# A minibinder against an actinomycete DUF7662 domain

The binder covers three neighbouring features of a DUF7662 domain-containing protein from Actinomycetes: an exposed β-strand edge, an adjoining loop, and a helix rich in alanine, lysine and arginine.

Target sequence: MGKYDGLRDYLAGLPAHVTAEALSFEAVEKLVGELPPSARRPSNFWANNSHTQAIAWRDAGWHVDSVRLDAGRVVFVRGTRGGTQAARKAAKAAAARAEVIGGDGTGG

Starting binder, 75 residues: RKEEYRKLVEEALEKVDENGELRLPKFEGYKFYVFPTGVLTLYFDEDGPSIEYGAKSREELIDILVEILLDLDEQ

Here is the predicted structure of the unmutated complex.
Amino acid sequence: MGKYDGLRDYLAGLPAHVTAEALSFEAVEKLVGELPPSARRPSNFWANNSHTQAIAWRDAGWHVDSVRLDAGRVVFVRGTRGGTQAARKAAKAAAARAEVIGGDGTGG
Amino acid sequence: RKEEYRKLVEEALEKVDENGELRLPKFEGYKFYVFPTGVLTLYFDEDGPSIEYGAKSREELIDILVEILLDLDEQ
Repeated sequence: MGKYDGLRDYLAGLPAHVTAEALSFEAVEKLVGELPPSARRPSNFWANNSHTQAIAWRDAGWHVDSVRLDAGRVVFVRGTRGGTQAARKAAKAAAARAEVIGGDGTGG
Repeated sequence: RKEEYRKLVEEALEKVDENGELRLPKFEGYKFYVFPTGVLTLYFDEDGPSIEYGAKSREELIDILVEILLDLDEQ
């Protein structure tokens, strides 16, 4: 009945071994109808809070991990928001360093 | 206002720390990270998703950041 029920049902129906699911904004819209402008701007639309859309993916057992606004993609991950903000930032910093690994003083 | 935010962004980029954190005095309620790859990450809160952008140059990164700040200010 709610606008976001299709997304809830989609995520809840994913096989248990699927722990991350990337969807384009177009794919989300096929499940829930037109997204509001706030979904495509730097806003708290995708926050894992008590907003209606967040309740839908959280009730399915998922949370939003990242959003690429320039690419129009959202990544859902199973479970509640895990780890500290510091740990998540460190992981992203490590991923960024790996992309430049050939230039920095590691072996060579 | 664009000129003001551009100067703010340029100054903040000079002071990016080892984790890539960009400190913007007028926008302390948000967290911004910039990486050598050109990836910009914005967080609205501790438990929120990373909001990510890609920039191909320093000038594009500055332009993206300025537009984000204007958008946040509008909200």

The binder's third strand pairs with target D65 to L69, its second helix meets the loop at target R41 and P42, and its first strand lies against the target helix around K89 to A96. All structures and effects here come from computational predictions assessed at the interface, rather than from measurements.

Each variant is compared with the parent sequence, meaning the best design so far. Target residues are labelled as such, and all others belong to the binder.

## The paired strand and the target loop

The first variant combines G48L, S50E and E52L and is predicted to bind far worse. In the parent, S50 and E52 hydrogen-bond to the target strand through their backbones, and E52 forms a salt bridge with target K92. Leucine cannot make that bridge, and glutamate at 50 may be repelled by target D65. The variant has no reliable docking, so these remain inferences.

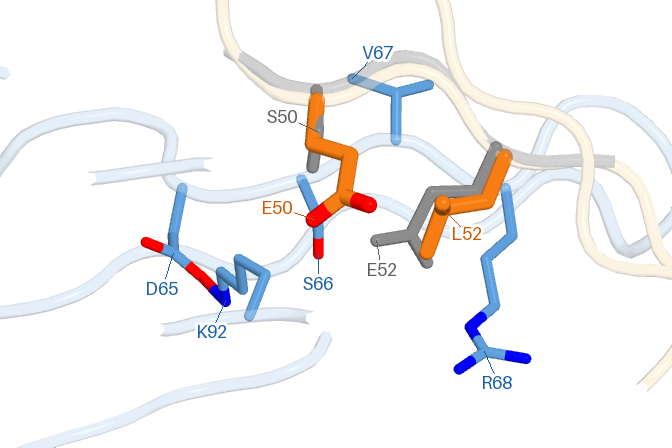
E52L and S50E near target D65 to R68 and K92, with old side chains gray, new ones orange and target residues blue. In every panel, a dashed line is a polar contact in that particular model; the description keeps to bonds found in a majority of the models.

F44Y with D71Q is predicted to diminish binding. F44 normally rests against target P42 and S43, while D71 pairs with target R41. The substitutions add a hydroxyl to the ring and neutralize the acid, but the modelled complex is too uncertain to show which matters.

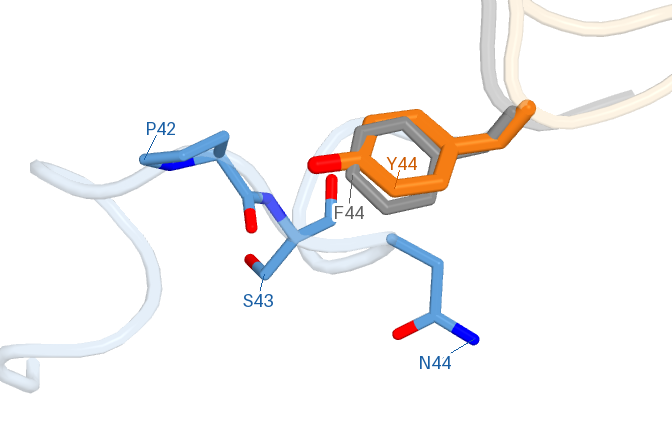
F44Y beside target P42, S43 and N44.

Together, D71N and E74Q are predicted to diminish binding sharply. Both original acids form salt bridges with target R41, and the variant finds no convincing placement. Amides preserve shape while removing charge, which suggests that this arginine needs a negative partner.

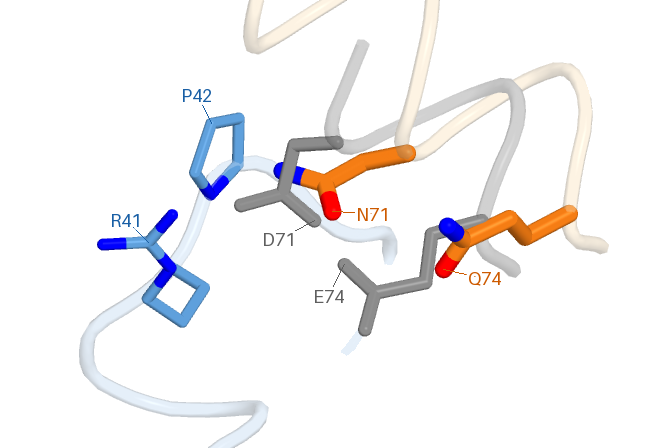
D71N and E74Q near target R41 and P42.

## The helix face and the loop between binder strands

A variant carrying N19K, F35L and L72Y is predicted to bind worse. F35 had covered target K92, A93 and A96, a shallow surface suited to a flat ring, whereas none of the new residues holds a consistent contact. E52 gains a salt bridge to target R68, but D71, E74 and Q75 lose contacts with the target loop, so the cost may be spread widely.

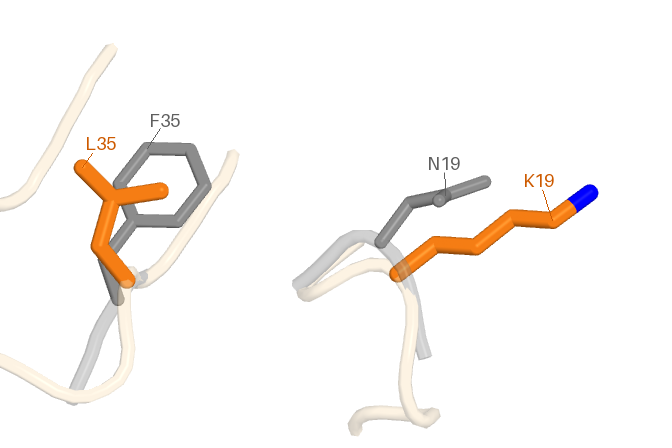
F35L and N19K, with the old binder overlaid on the new pose and no target residue near enough to draw.

L42V plus D47N is also predicted to bind worse. Valine gives up leucine's slight contact with target P42. N47 keeps a backbone hydrogen bond to target R81 but not the one to target N48. The bridge from E74 to target R41 also disappears, possibly contributing.

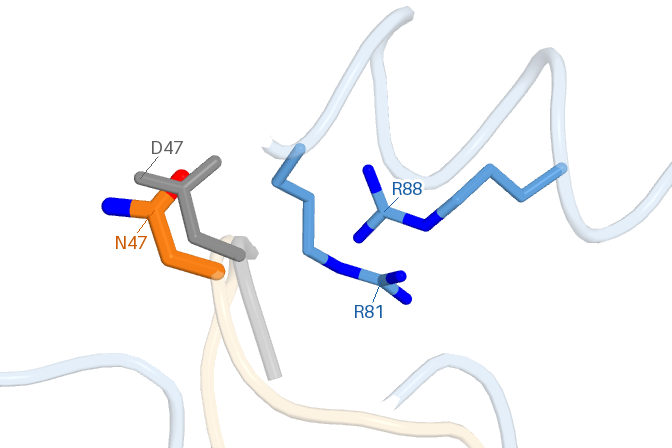
D47N near target R81 and R88.

Shortening two acids, through E52D and E74D, leaves predicted binding about the same. D52 retains the backbone pairing with target V67 and the bridge to target K92, while D74 only grazes target R41. Keeping the charges, with D71 still present, apparently suffices. The parent stays.

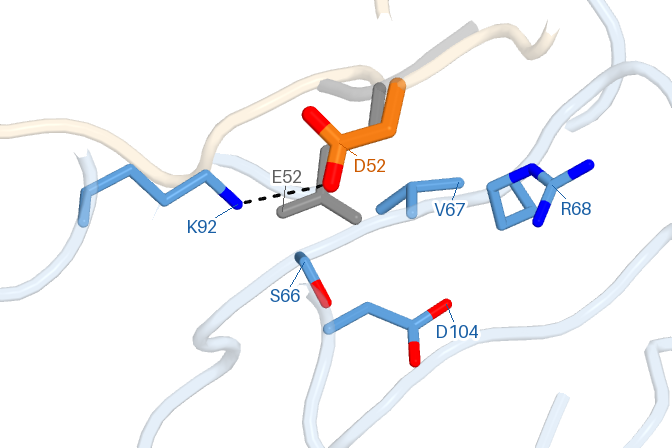
E52D among target S66, V67, R68 and K92.

F35L paired with D47K likewise makes little predicted difference and is not kept. Leucine reaches only target A93, though N19, K31 and P36 pick up contacts along that helix. K47 preserves the backbone hydrogen bonds to target N48 and R81, which may explain why reversing the charge is tolerated.

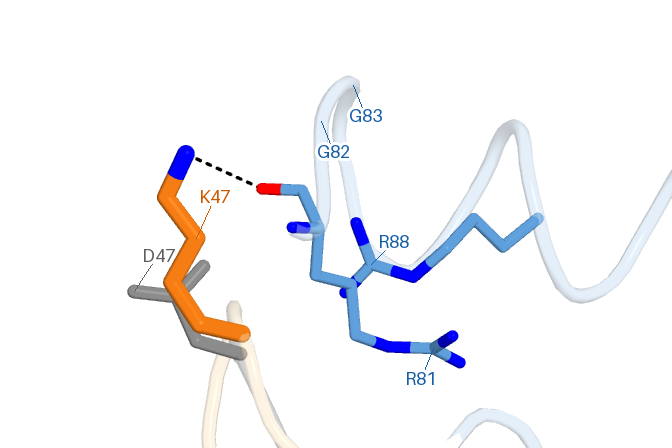
D47K beside target R81, G82, G83 and R88.

The combination of E46P, D47N and I51L is predicted to boost binding. L51 keeps isoleucine's contacts with target V67 and L69 and also reaches target P42, linking the target's strand and loop through one nonpolar side chain. P46 and N47 actually make weaker contacts than their predecessors, although proline may stiffen the binder loop. Their separate effects are unknown, and all three enter the parent sequence.

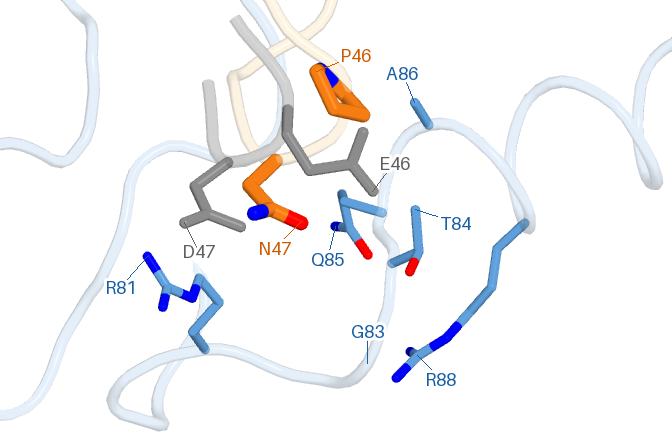
D47N and E46P near target R81, Q85 and R88.

## The central strand and its flanking contacts

Restoring isoleucine with L51I, alongside E74N, is predicted to bind far worse. I51 still touches target V67 and L69 but no longer P42, and N74 loses what had become a marginal contact with target R41. Leucine branches farther from the backbone and may fit better here, but the lost charge could matter too.

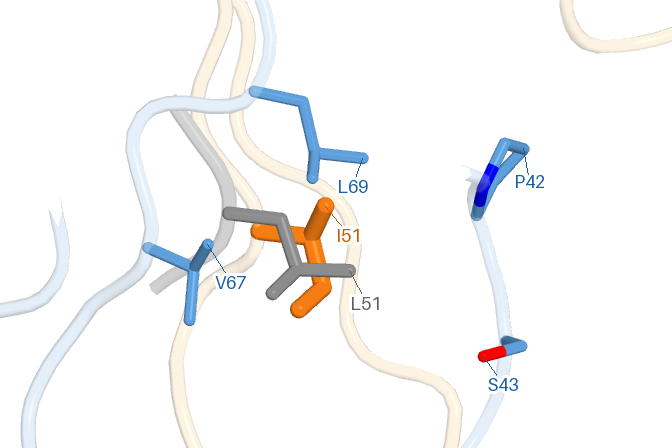
L51I among target P42, S43, V67 and L69.

For N19E with E52R, the prediction is a large loss of binding. Position 19 stays clear of the target. R52 keeps the backbone pairing but trades contact with target R68 for a salt bridge to target E99. The binder shifts, separating P49 from target W46 and L51 from target P42. A positive charge near target R68 and K92 plausibly drives this move.

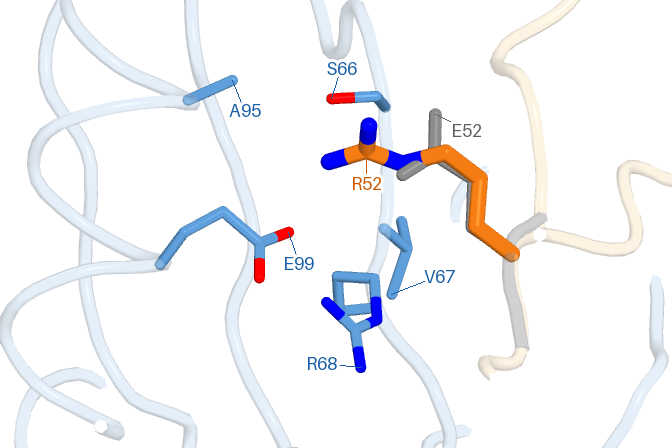
E52R near target V67, R68 and E99, with the old binder overlaid on the new pose.

N19E, G20D and Q75Y together are predicted to diminish binding. Previously disengaged, positions 19 and 20 now form salt bridges with target K89, and D20 also with target R97. Y75 preserves the hydrogen bond to the backbone of target P42. These contacts do not explain the decline, a reminder that added salt bridges need not help.

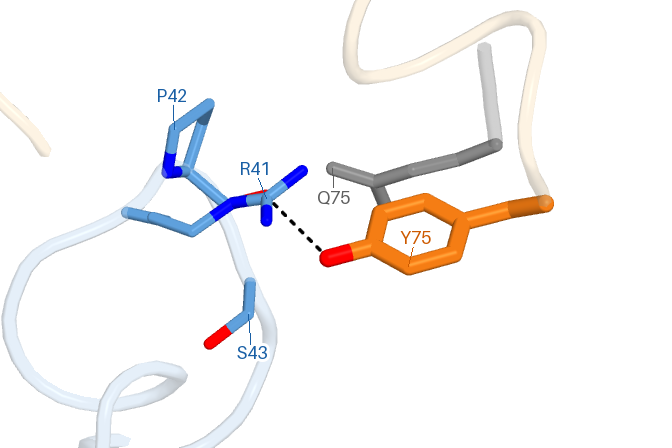
Q75Y beside target R41, P42 and S43.

With Y43M and I68P, the binder is predicted to bind much worse. Methionine loses tyrosine's light contact with target K89. P68 still meets target P42, but proline lacks the backbone hydrogen a helix needs and probably distorts this one. L42 and I64 move onto target P42 as L51 and D71 leave it, and L51 also loses target L69.

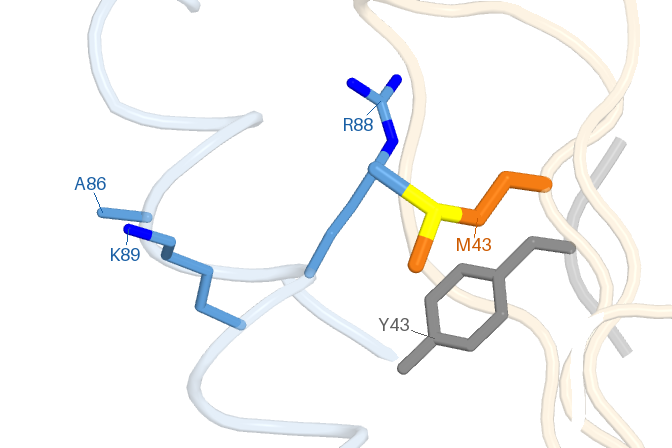
Y43M near target A86, R88 and K89.

N47Q with L51A is predicted to diminish binding severely, and no dependable complex emerges. The parent's N47 only brushes target N48 and R81, whereas L51 fills the space among target P42, V67 and L69. Emptying that space with alanine is the likelier cause.

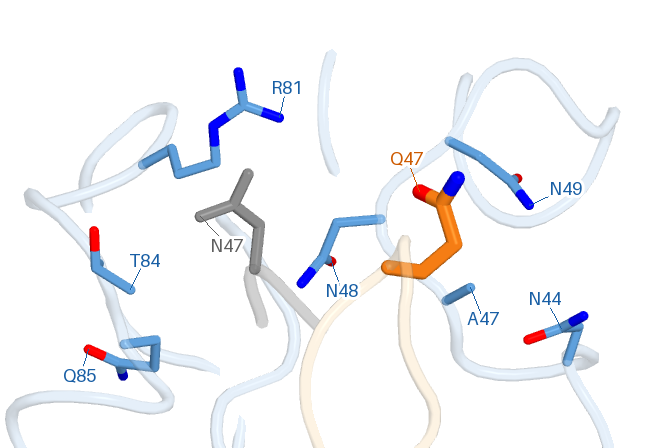
N47Q near target N48, N49 and R81, with the variant overlaid on the earlier design's pose.

## The binder loop and the strands around it

The variant with D17E, E18F and P46I is predicted to bind worse. Positions 17 and 18 remain off the interface. Unlike proline, I46 sits firmly against target Q85 and makes a backbone hydrogen bond to target R88, but F44 loses target N44. Altered loop geometry might outweigh the local gain.

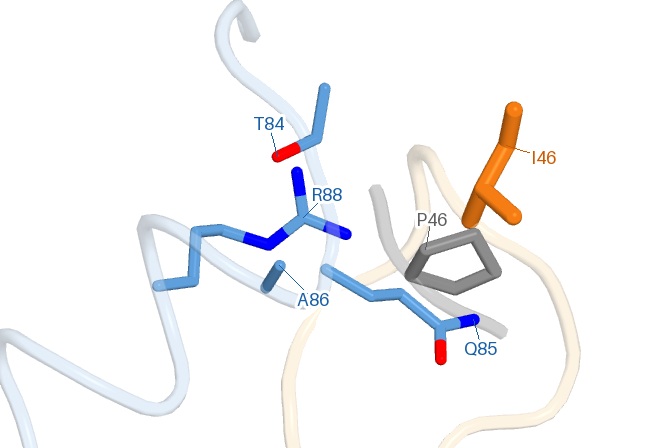
P46I beside target T84, Q85, A86 and R88.

G48S together with G54Q is predicted to bind better. S48 makes a backbone hydrogen bond to target R88, where glycine had no lasting contact. Q54 keeps the backbone bond to target D70, and Y53 now leans on that residue too. Replacing flexible glycines may steady both ends of the pairing strand. Both substitutions join the parent sequence.

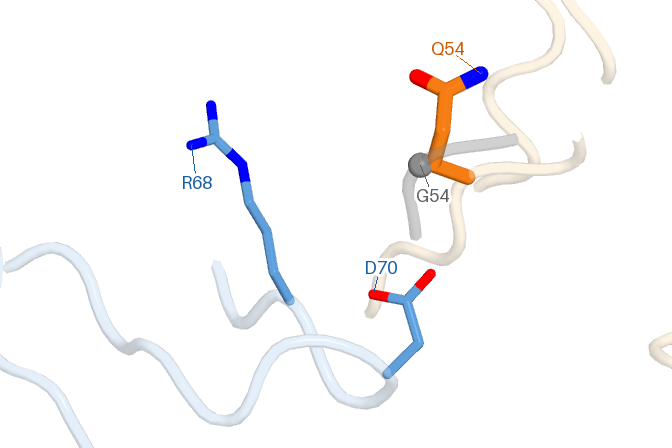
G54Q beside target R68 and D70.

Combining F44Y, S50L and D71I is predicted to bind far worse, with no trustworthy placement. The substitutions alter the ring against target P42 to N44, enlarge the serine paired with target D65 and V67, and remove a salt bridge to target R41. Each position has changed in an earlier unfavorable variant, so blame cannot be assigned.

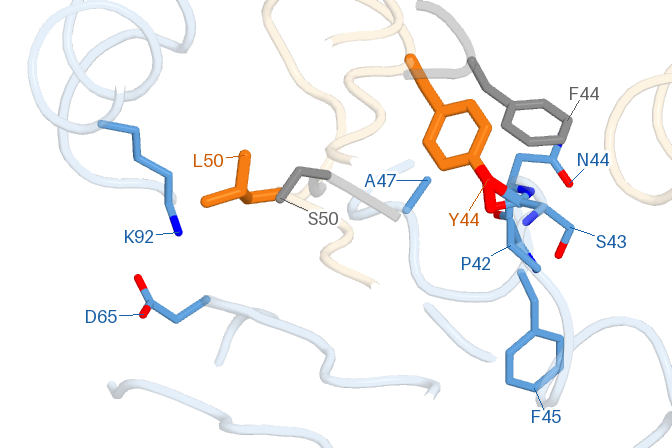
F44Y and S50L near target P42, S43, N44 and D65.

Y43K, S48Y and Q54A are jointly predicted to diminish binding greatly, again leaving the docking uncertain. In the parent, these positions contact target Q85, R88 and D70, respectively. Lysine brings positive charge toward a basic helix, and tyrosine may crowd position 48, as leucine may have earlier. Alanine could still make the backbone bond at 54.

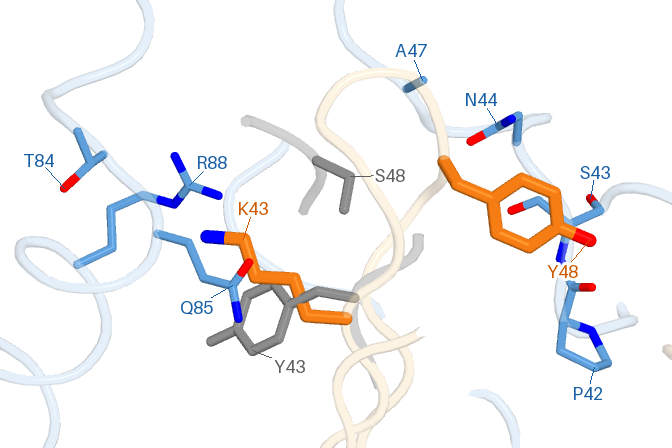
S48Y and Y43K near target N44, Q85 and R88, with the variant overlaid on the earlier design's pose.

F44L with D45G is predicted to boost binding and is carried forward. Leucine keeps contact with target S43 and N44 while releasing P42, and position 45 still only skims target Q85. K31 moves from target Q85 to K89 despite their like charges, F35 gains target A96, and N47 and P49 each give up a contact. A smaller side chain and a more flexible turn may let the binder settle, though the contacts offer no clear explanation.

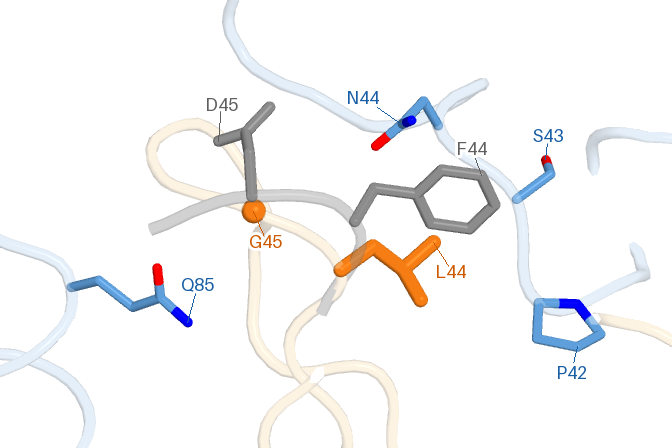
F44L and D45G near target P42, S43, N44 and Q85.

## What this surface wants from a binder

The best design carries F44L, D45G, E46P, D47N, G48S, I51L and G54Q. Its modelled interface is confident, and it is predicted to bind far better than the start.

Final sequence: RKEEYRKLVEEALEKVDENGELRLPKFEGYKFYVFPTGVLTLYLGPNSPSLEYQAKSREELIDILVEILLDLDEQ

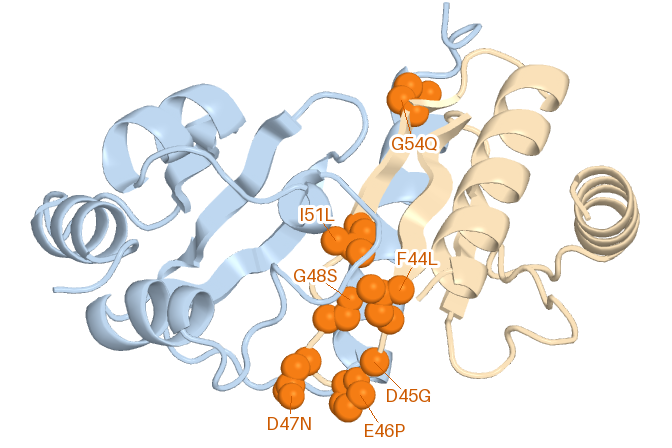
The final complex, with the target pale blue, the binder pale orange and side chains that differ from the start as orange spheres.

Because substitutions came in groups, these preferences are inferences. The predictions favor a binder strand at positions 50 to 54 paired with target D65 to D70. Serine suits 50, leucine at 51 spans target P42, V67 and L69, and either acid at 52 complements target K92.

At the target loop, they favor acids at 71 and 74 facing target R41, an intact helix through 68, and leucine at 44. In the binder loop, P49 meets target W46 and V64, and a small serine at 48 accompanies a backbone bond to target R88. Y33, F35 and Y43 cover the target helix, although leucine at 35 is tolerated in one setting.

The predictions disfavor neutralizing the acids facing target R41, shrinking 51, placing arginine at 52 or proline at 68, and adding bulk at 48 or 50. Extra peripheral salt bridges bring no evident reward, so the priority is a well-seated strand with nonpolar contact at its center and matching charges alongside.